The target is riboflavin kinase from the Microgenomates group, possibly one domain of it; this enzyme family phosphorylates riboflavin to make FMN. The binder is an antibody Fv made of a heavy variable domain (VH) and a light variable domain (VL).

Target sequence: MINRWFREKVVKGDGSGKKIGFPTLNLDKQKLEGKIKEGIYACLVRYKKKVYPGVLFYGPRLVKRESHNVLEIYVIDFDKNIYGRKIEYKVKNFIRKVKNFKGTKELREEIAKDVAKTLKLLTNTKV

Starting Fv, VH then VL: VH: EVQLQESGPSLVKPSQTLSLTCSVTGDSDTDYSWSWIRKFPGNKLEYMGYIDGGGDTFYHPSLKSRISITRDTSKNQYYLQLNSVTTEDTATYYCARGNLRYWGQGTSVTVSS VL: DIVLTQSPATLSVTPGDSVSLSCRASQSIVVLLHWYQQKSHESPRLLIKYATFRLSGIPSRFSGSGSGTDFTLSINSVETEDFGMYFCQQSLTELKTFGGGTKLEIK

A model of the two together, with the target as the first chain:
Amino acid sequence: MINRWFREKVVKGDGSGKKIGFPTLNLDKQKLEGKIKEGIYACLVRYKKKVYPGVLFYGPRLVKRESHNVLEIYVIDFDKNIYGRKIEYKVKNFIRKVKNFKGTKELREEIAKDVAKTLKLLTNTKV
Amino acid sequence: EVQLQESGPSLVKPSQTLSLTCSVTGDSDTDYSWSWIRKFPGNKLEYMGYIDGGGDTFYHPSLKSRISITRDTSKNQYYLQLNSVTTEDTATYYCARGNLRYWGQGTSVTVSS
Amino acid sequence: DIVLTQSPATLSVTPGDSVSLSCRASQSIVVLLHWYQQKSHESPRLLIKYATFRLSGIPSRFSGSGSGTDFTLSINSVETEDFGMYFCQQSLTELKTFGGGTKLEIK
Repeated sequence: MINRWFREKVVKGDGSGKKIGFPTLNLDKQKLEGKIKEGIYACLVRYKKKVYPGVLFYGPRLVKRESHNVLEIYVIDFDKNIYGRKIEYKVKNFIRKVKNFKGTKELREEIAKDVAKTLKLLTNTKV
Repeated sequence: EVQLQESGPSLVKPSQTLSLTCSVTGDSDTDYSWSWIRKFPGNKLEYMGYIDGGGDTFYHPSLKSRISITRDTSKNQYYLQLNSVTTEDTATYYCARGNLRYWGQGTSVTVSS
Repeated sequence: DIVLTQSPATLSVTPGDSVSLSCRASQSIVVLLHWYQQKSHESPRLLIKYATFRLSGIPSRFSGSGSGTDFTLSINSVETEDFGMYFCQQSLTELKTFGGGTKLEIK
């Protein structure tokens, strides 16, 4: 598991996370590509010297039948719009594989479980 | 420390427009979302909506036809407009930053003839 | 809409008593449940986020538990400053909703 901070600019995504209640930061994957397997990870996000827990998605958008990977982070308890700004992130624990969901309710519940796992893992790791 | 202060009329007549201002001091970061919440007589809280750091809004579906949330970032002020009020809009109105961690003191609004 | 049902509506206690306040959600919200205190003539004060995480500055006599649909706020040895209203709030959906509140009052 890599143990370093990556710095990336937040770019505009398609807004699908916001529609289900989990807005995400969309990031360039190039520095991370080949360093971790596809999946959902607990992560840390640093912005303006404050550190937040996050849920990192690295993988294909299976709902769109795309094979290329995207990098997205839902930052827990982070209610800012920082499009165009830079953040730092550090990959922490693997949570689960990428899944396909039949509807918004199932997706929302699974993301909420990812949040719960992330909070448990990172609270014990002390940030 | 961030401070939020609601201001506006305490009495509005039915069918008129309620207009409130949230003035923010102690933090000038315009990236945050800002929410409006109201508390009815009887202690029922209702989330009314927000405006985010990019200017996008979300409104409670029952209010969507008559609510507007706007901002003036140069003044660090956030505005609530509620059209066509009735006595059922009588409440204490709050603004809040972010995911409801910081709240203003609230302003009491009565809708009455 | 996700409905949050708080019980009891009113809880009358003597300082020093330990109490539990219930919040039930109409569907699973996993751990996306937050607790607020509101005293007379004050704005709501956030006590606990994500069911169990007490905010800095909140006394340790406050604790939260639960997941899914059933949640509890516990106050160990109530102090006179604790009397007031308590609300739960869910953040699973973009439309936030609140419970009807529990009034904690002196017996």

Residues are numbered sequentially along each chain. Binder residues carry the label VH or VL; residues without a label belong to the target.

The site has two characters. VH faces a charged, mostly loop-built region: K18 at one edge, Y47 and K48, the run D77 to I82, and R85. In the starting model, VH D29 pairs with K48 and K80, VH D31 with R85, and VH D52 and VH D56 both with K18. VH S33 and VH N99 hold D79 through their backbones. VL lies mainly along a helix whose exposed face mixes small and greasy residues (A112, A116, L119) with basic ones (R108, K113). VL V30, V31, L32, Y50, F53 and L92 cover that face together with F22 and I76, while VL K49 forms a salt bridge with D77.

Every structure and every effect described here is calculated by a prediction model, and no binding has been measured. Each variant is compared with the template, the best-ranked design at that point.

The first variant carries VH G98->R, in CDR-H3. In the template this glycine has no side chain to offer and only comes near D79. Predicted affinity is essentially unchanged, and the template stays as it is. The new arginine also remains at the margin of D79 without forming a salt bridge. Its neighbour VH R97 now packs against D79, but VH D31 loses its hydrogen bond to Y47 and its packing on I82. Opposite charge alone probably adds little when the side chain does not settle into a firm contact.

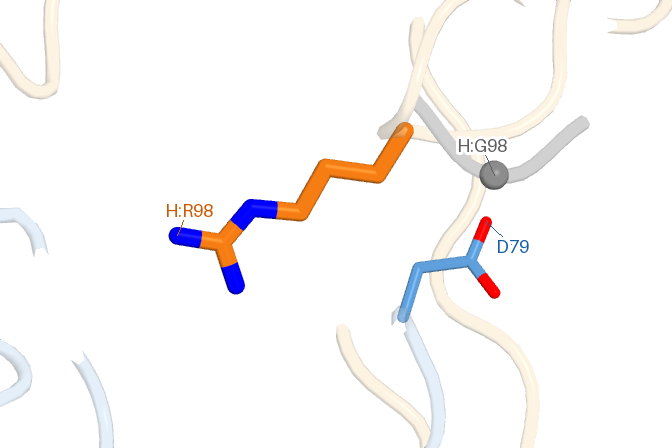
VH G98->R beside D79 of the target, with the old side chain in gray, the new one in orange and the target in blue. Throughout, dashed lines are the polar contacts of just the one model drawn; the text counts only contacts that most of the models share.

The next variant is VH D31->E, in CDR-H1. The aspartate sits at the centre of the charged region, with a hydrogen bond to Y47, a salt bridge with R85, packing on K80 and I82, and a backbone pairing with N81. Predicted affinity rises plainly, and the change is carried into the template. The glutamate keeps the Y47 hydrogen bond, the R85 salt bridge and the N81 backbone pairing, and adds salt bridges with K48 and K80 while giving up the packing on I82. A likely reason is length: the same negative charge on a longer side chain can engage more of the surrounding basic residues.

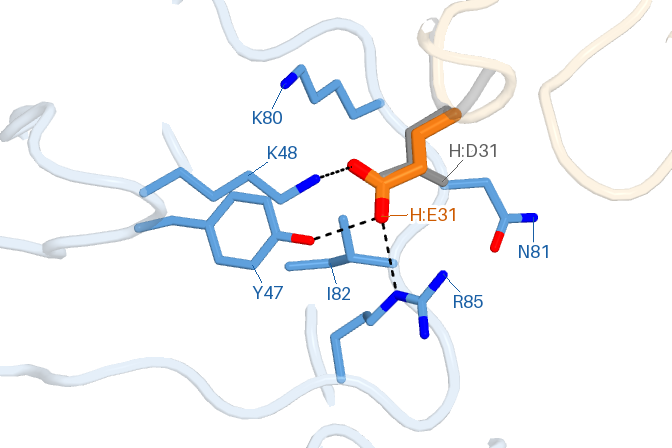
VH D31->E among Y47, K48, K80, N81, I82 and R85 of the target.

VL Q27->W changes a CDR-L1 residue at the edge of the interface, where the glutamine makes only slight contact with K105. Predicted affinity holds level, so the template keeps its glutamine. The tryptophan does lie against K105, a fuller contact than before. That the gain in contact brings no predicted benefit suggests that packing on a lone lysine at the rim is worth little here.

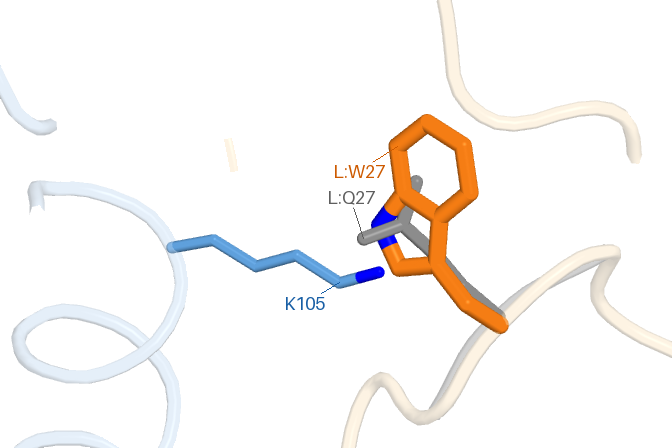
VL Q27->W next to K105 of the target.

VL L32->Y moves to the middle of the VL surface. The leucine, in CDR-L1, packs on F22 and on A112 of the helix. Predicted affinity falls sharply, and the leucine is retained. The tyrosine still covers F22 and A112 and even reaches V115, but VL Y50 loses its hydrogen bond to the backbone of D77. The larger, more polar side chain may fit poorly among these nonpolar residues and disturb its surroundings.

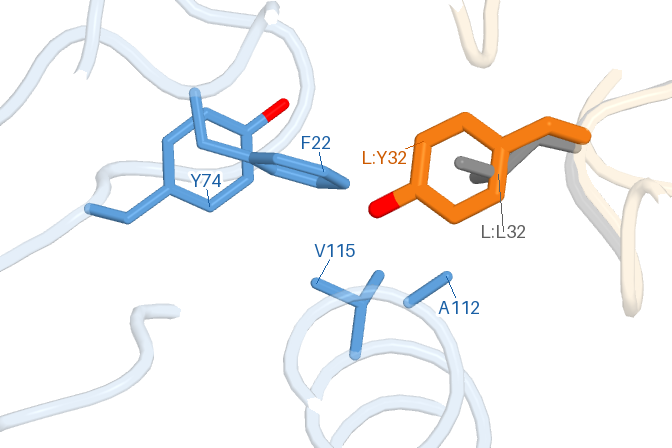
VL L32->Y with F22, Y74, A112 and V115 of the target.

VH Y32->E returns to CDR-H1, directly beside the glutamate now at VH 31. The tyrosine packs on D79 and K80. Predicted affinity falls, clearly though not drastically, and the change is dropped. The new glutamate does form a salt bridge with K80, but VH E31 loses its own, and the salt bridge between VH R97 and D79 disappears as well. The two neighbouring acids probably compete for one lysine, so the added charge replaces an existing contact instead of supplementing it.

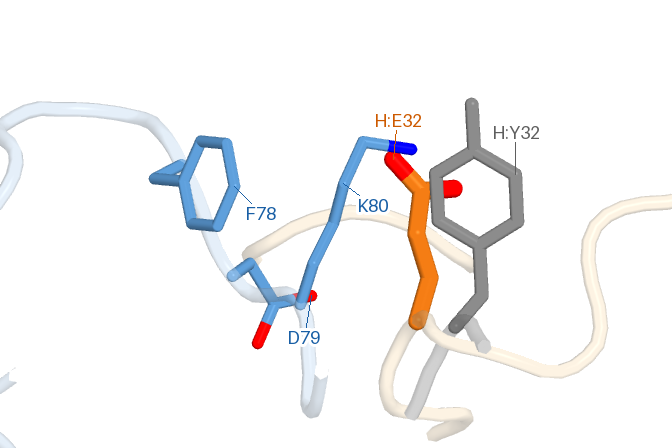
VH Y32->E near F78, D79 and K80 of the target.

VL T93->M, in CDR-L3, exchanges a small polar residue for a longer, greasier one. The threonine packs on R108. Predicted affinity is unmoved, and the threonine stays. The methionine packs on the same arginine and on nothing further, so the extra length seems to find no new partner.

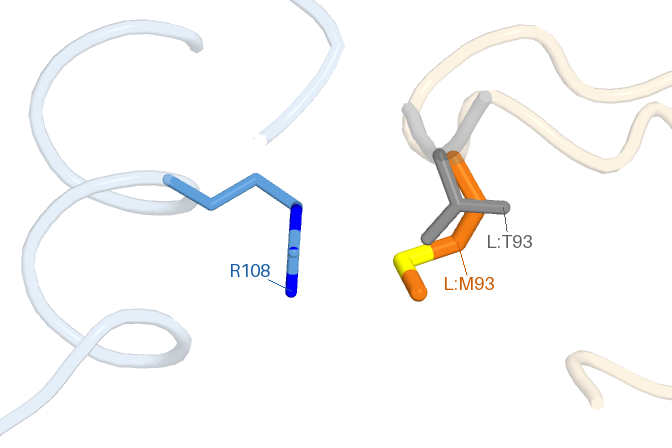
VL T93->M against R108 of the target.

VH D52->Y removes an acid from CDR-H2, where the aspartate forms a salt bridge with K18. Predicted affinity drops steeply, and the aspartate remains in the template. The tyrosine packs on K80 and N81 instead, and the hold on K18 comes apart: VH D56 loses its salt bridge with that lysine and VH Y50 its packing. Aromatic contact elsewhere apparently does not make up for the lost charge pairing.

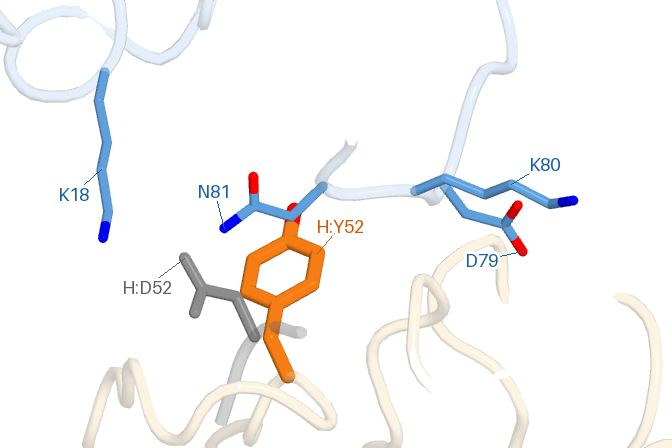
VH D52->Y with K18, D79, K80 and N81 of the target.

VH G53->P affects the neighbouring position in the same loop. The glycine does little directly, coming only marginally close to N81. Predicted affinity again falls by a large margin, and the glycine is kept. The proline itself packs on N81, yet the backbone hydrogen bonds that VH S33 and VH N99 make to D79 are both lost, as is the packing of VL L92 on F22. Proline is far more rigid than glycine, and the loop may no longer adopt the shape that the surrounding contacts rely on.

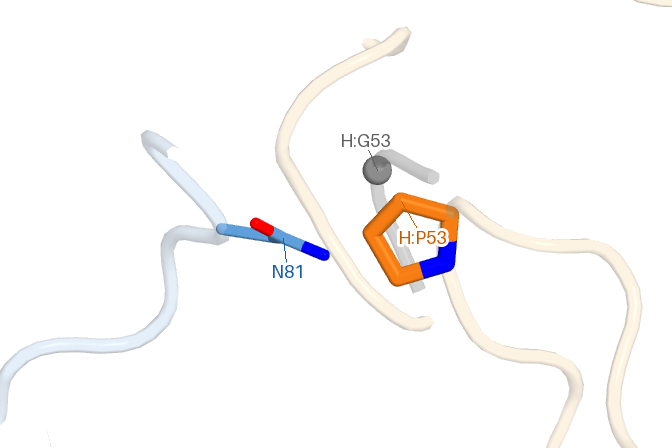
VH G53->P facing N81 of the target.

VL L92->Y tests a CDR-L3 leucine that packs on F22 and R108. Predicted affinity stays where it was, and the leucine is retained. The tyrosine gives up F22 but keeps R108, adds packing on E109 and A112, and makes a hydrogen bond to the backbone of E109. The new polar and packing contacts may simply offset the lost greasy one.

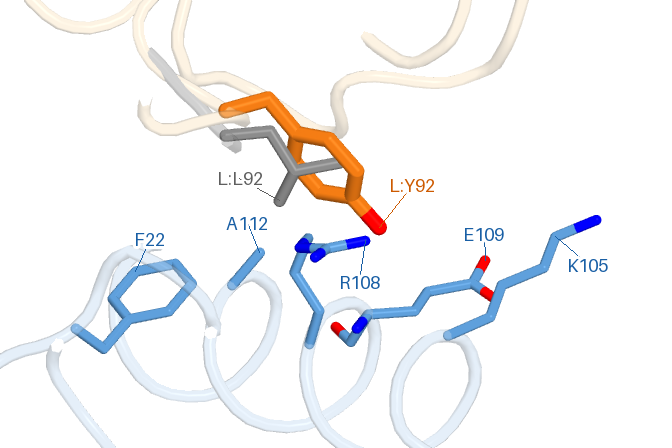
VL L92->Y among F22, K105, R108, E109 and A112 of the target.

VL F53->Y adds a hydroxyl to a CDR-L2 ring that packs on L119 and T123 near the end of the helix. No real difference in predicted affinity results, and the phenylalanine stays. The tyrosine packs on the same two residues and its hydroxyl gains no hydrogen bond, which fits the flat outcome: the aromatic ring seems to be what matters in both versions.

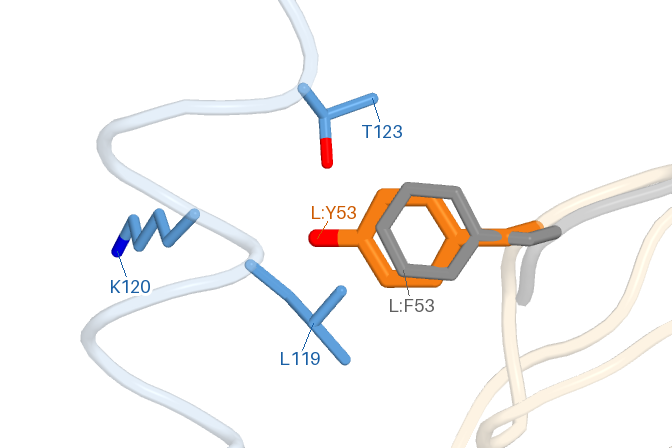
VL F53->Y alongside L119, K120 and T123 of the target.

VL E94->R reverses a charge in CDR-L3. The glutamate lies near K18, K19 and G21 but makes only slight contact with them. Predicted affinity rises plainly, and the template now carries arginine here alongside VH E31. The arginine packs on K19 and makes a hydrogen bond to that residue's backbone, while VH Y50 loses its packing on K18. Charge does not explain the gain, since an acid should suit two lysines better than a base does. The longer side chain's firmer hold on K19 may contribute, but the cause remains open.

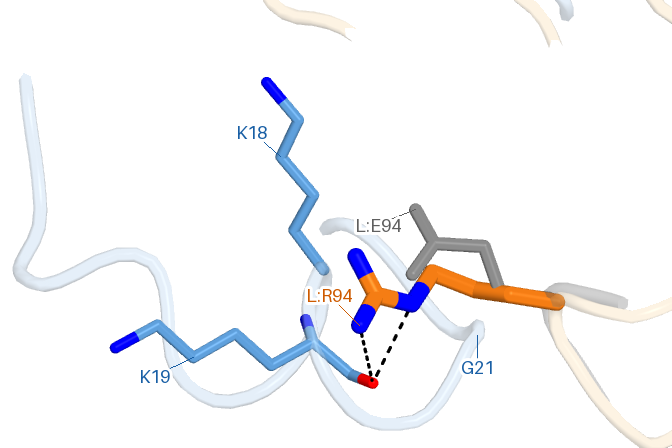
VL E94->R close to K18, K19 and G21 of the target.

VL R94->N examines the same position with a short, neutral side chain in place of the arginine that packs on K19 and bonds to its backbone. Predicted affinity is about equal to the template's, and the arginine is kept. The asparagine makes a hydrogen bond to the backbone of K18 instead and loses the packing on K19. Neither the positive charge nor the grip on K19 therefore appears essential.

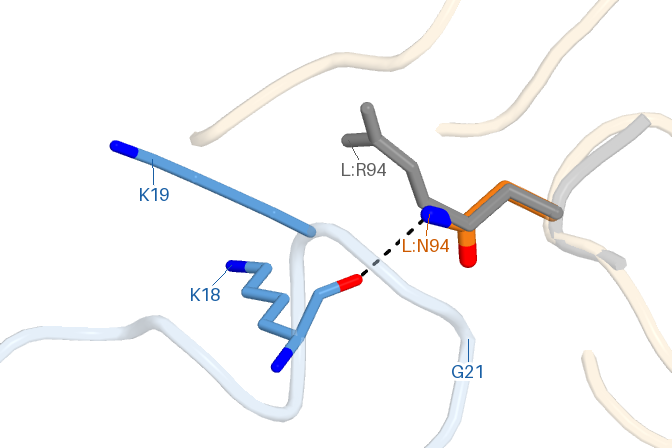
VL R94->N near K18, K19 and G21 of the target.

VL R94->W puts a large aromatic side chain in the same place, again replacing the arginine's contacts with K19. Predicted affinity once more matches the template, which does not change. The tryptophan only skims K18, K19 and G21, although VH F58 now packs on K18. Arginine, asparagine and tryptophan share little chemistry, so the contacts do not show why all three rank alike; one possibility is that the absence of the original glutamate matters more than what replaces it.

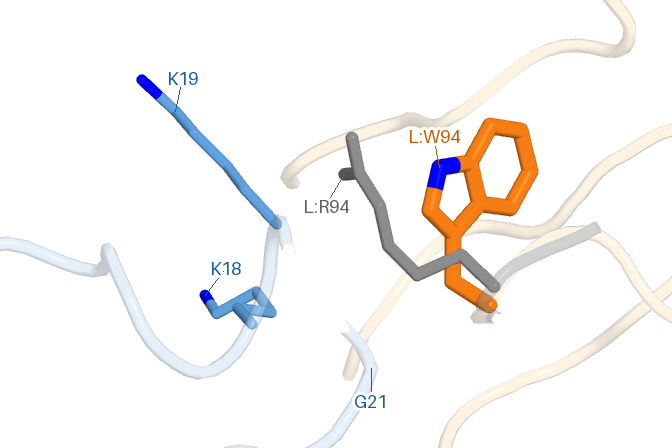
VL R94->W near K18, K19 and G21 of the target.

VH Y32->K revisits the CDR-H1 tyrosine that packs on D79 and K80, this time with a basic residue. Predicted affinity is level with the template, and the tyrosine stays. The lysine keeps packing on K80 but not on D79. VH R97 loses its salt bridge with D79, VH S33 exchanges its backbone pairing with D79 for a side-chain hydrogen bond, and VL Y50 loses its bond to the backbone of D77. Unlike glutamate at this position, lysine does not compete with VH E31 for K80, which may be why these losses are tolerated.

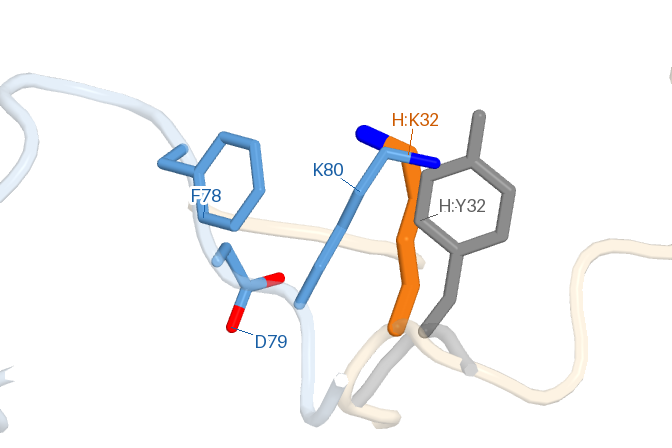
VH Y32->K near F78, D79 and K80 of the target.

The best design overall therefore combines VH D31->E and VL E94->R. Its predicted affinity is far above that of the starting Fv, and the model is confident in its interface.

Final Fv, VH then VL: VH: EVQLQESGPSLVKPSQTLSLTCSVTGDSDTEYSWSWIRKFPGNKLEYMGYIDGGGDTFYHPSLKSRISITRDTSKNQYYLQLNSVTTEDTATYYCARGNLRYWGQGTSVTVSS VL: DIVLTQSPATLSVTPGDSVSLSCRASQSIVVLLHWYQQKSHESPRLLIKYATFRLSGIPSRFSGSGSGTDFTLSINSVETEDFGMYFCQQSLTRLKTFGGGTKLEIK

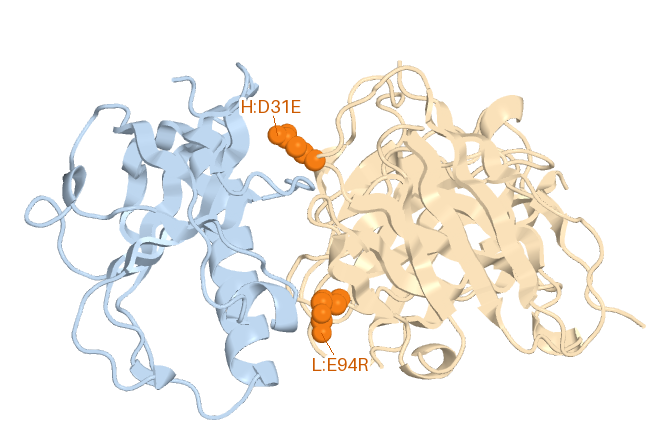
The whole final complex, with the target in pale blue, the binder in pale orange and the side chains that differ from the start as orange spheres.

Taken together, the predictions favor a binder that treats the two halves of this site differently. Against the charged half, VH should present acids. Position 31 does best with glutamate, which reaches K48, K80 and R85 at once, and position 52 needs its aspartate for K18, a role that tyrosine does not fill. A further acid at VH 32 is best avoided; tyrosine and lysine are both acceptable there. VH G53 should stay flexible, because proline is strongly disfavored, and VH 98 gains nothing from an added arginine.

Against the helix and F22, VL should stay largely nonpolar. Leucine at VL 32 is the most sensitive choice tested on this side, and tyrosine should be avoided there. VL 53 wants an aromatic ring, with or without a hydroxyl, and VL 92 accepts either leucine or tyrosine. VL 27 and VL 93 tolerate bulkier side chains without reward. At VL 94, arginine is predicted to improve on glutamate, but asparagine and tryptophan do as well as arginine, so the safer lesson is to avoid the acid, not to insist on a particular replacement. Across the site, a new contact helps only if it leaves the existing network intact, and several changes that add packing are still predicted to bind no better, or much worse.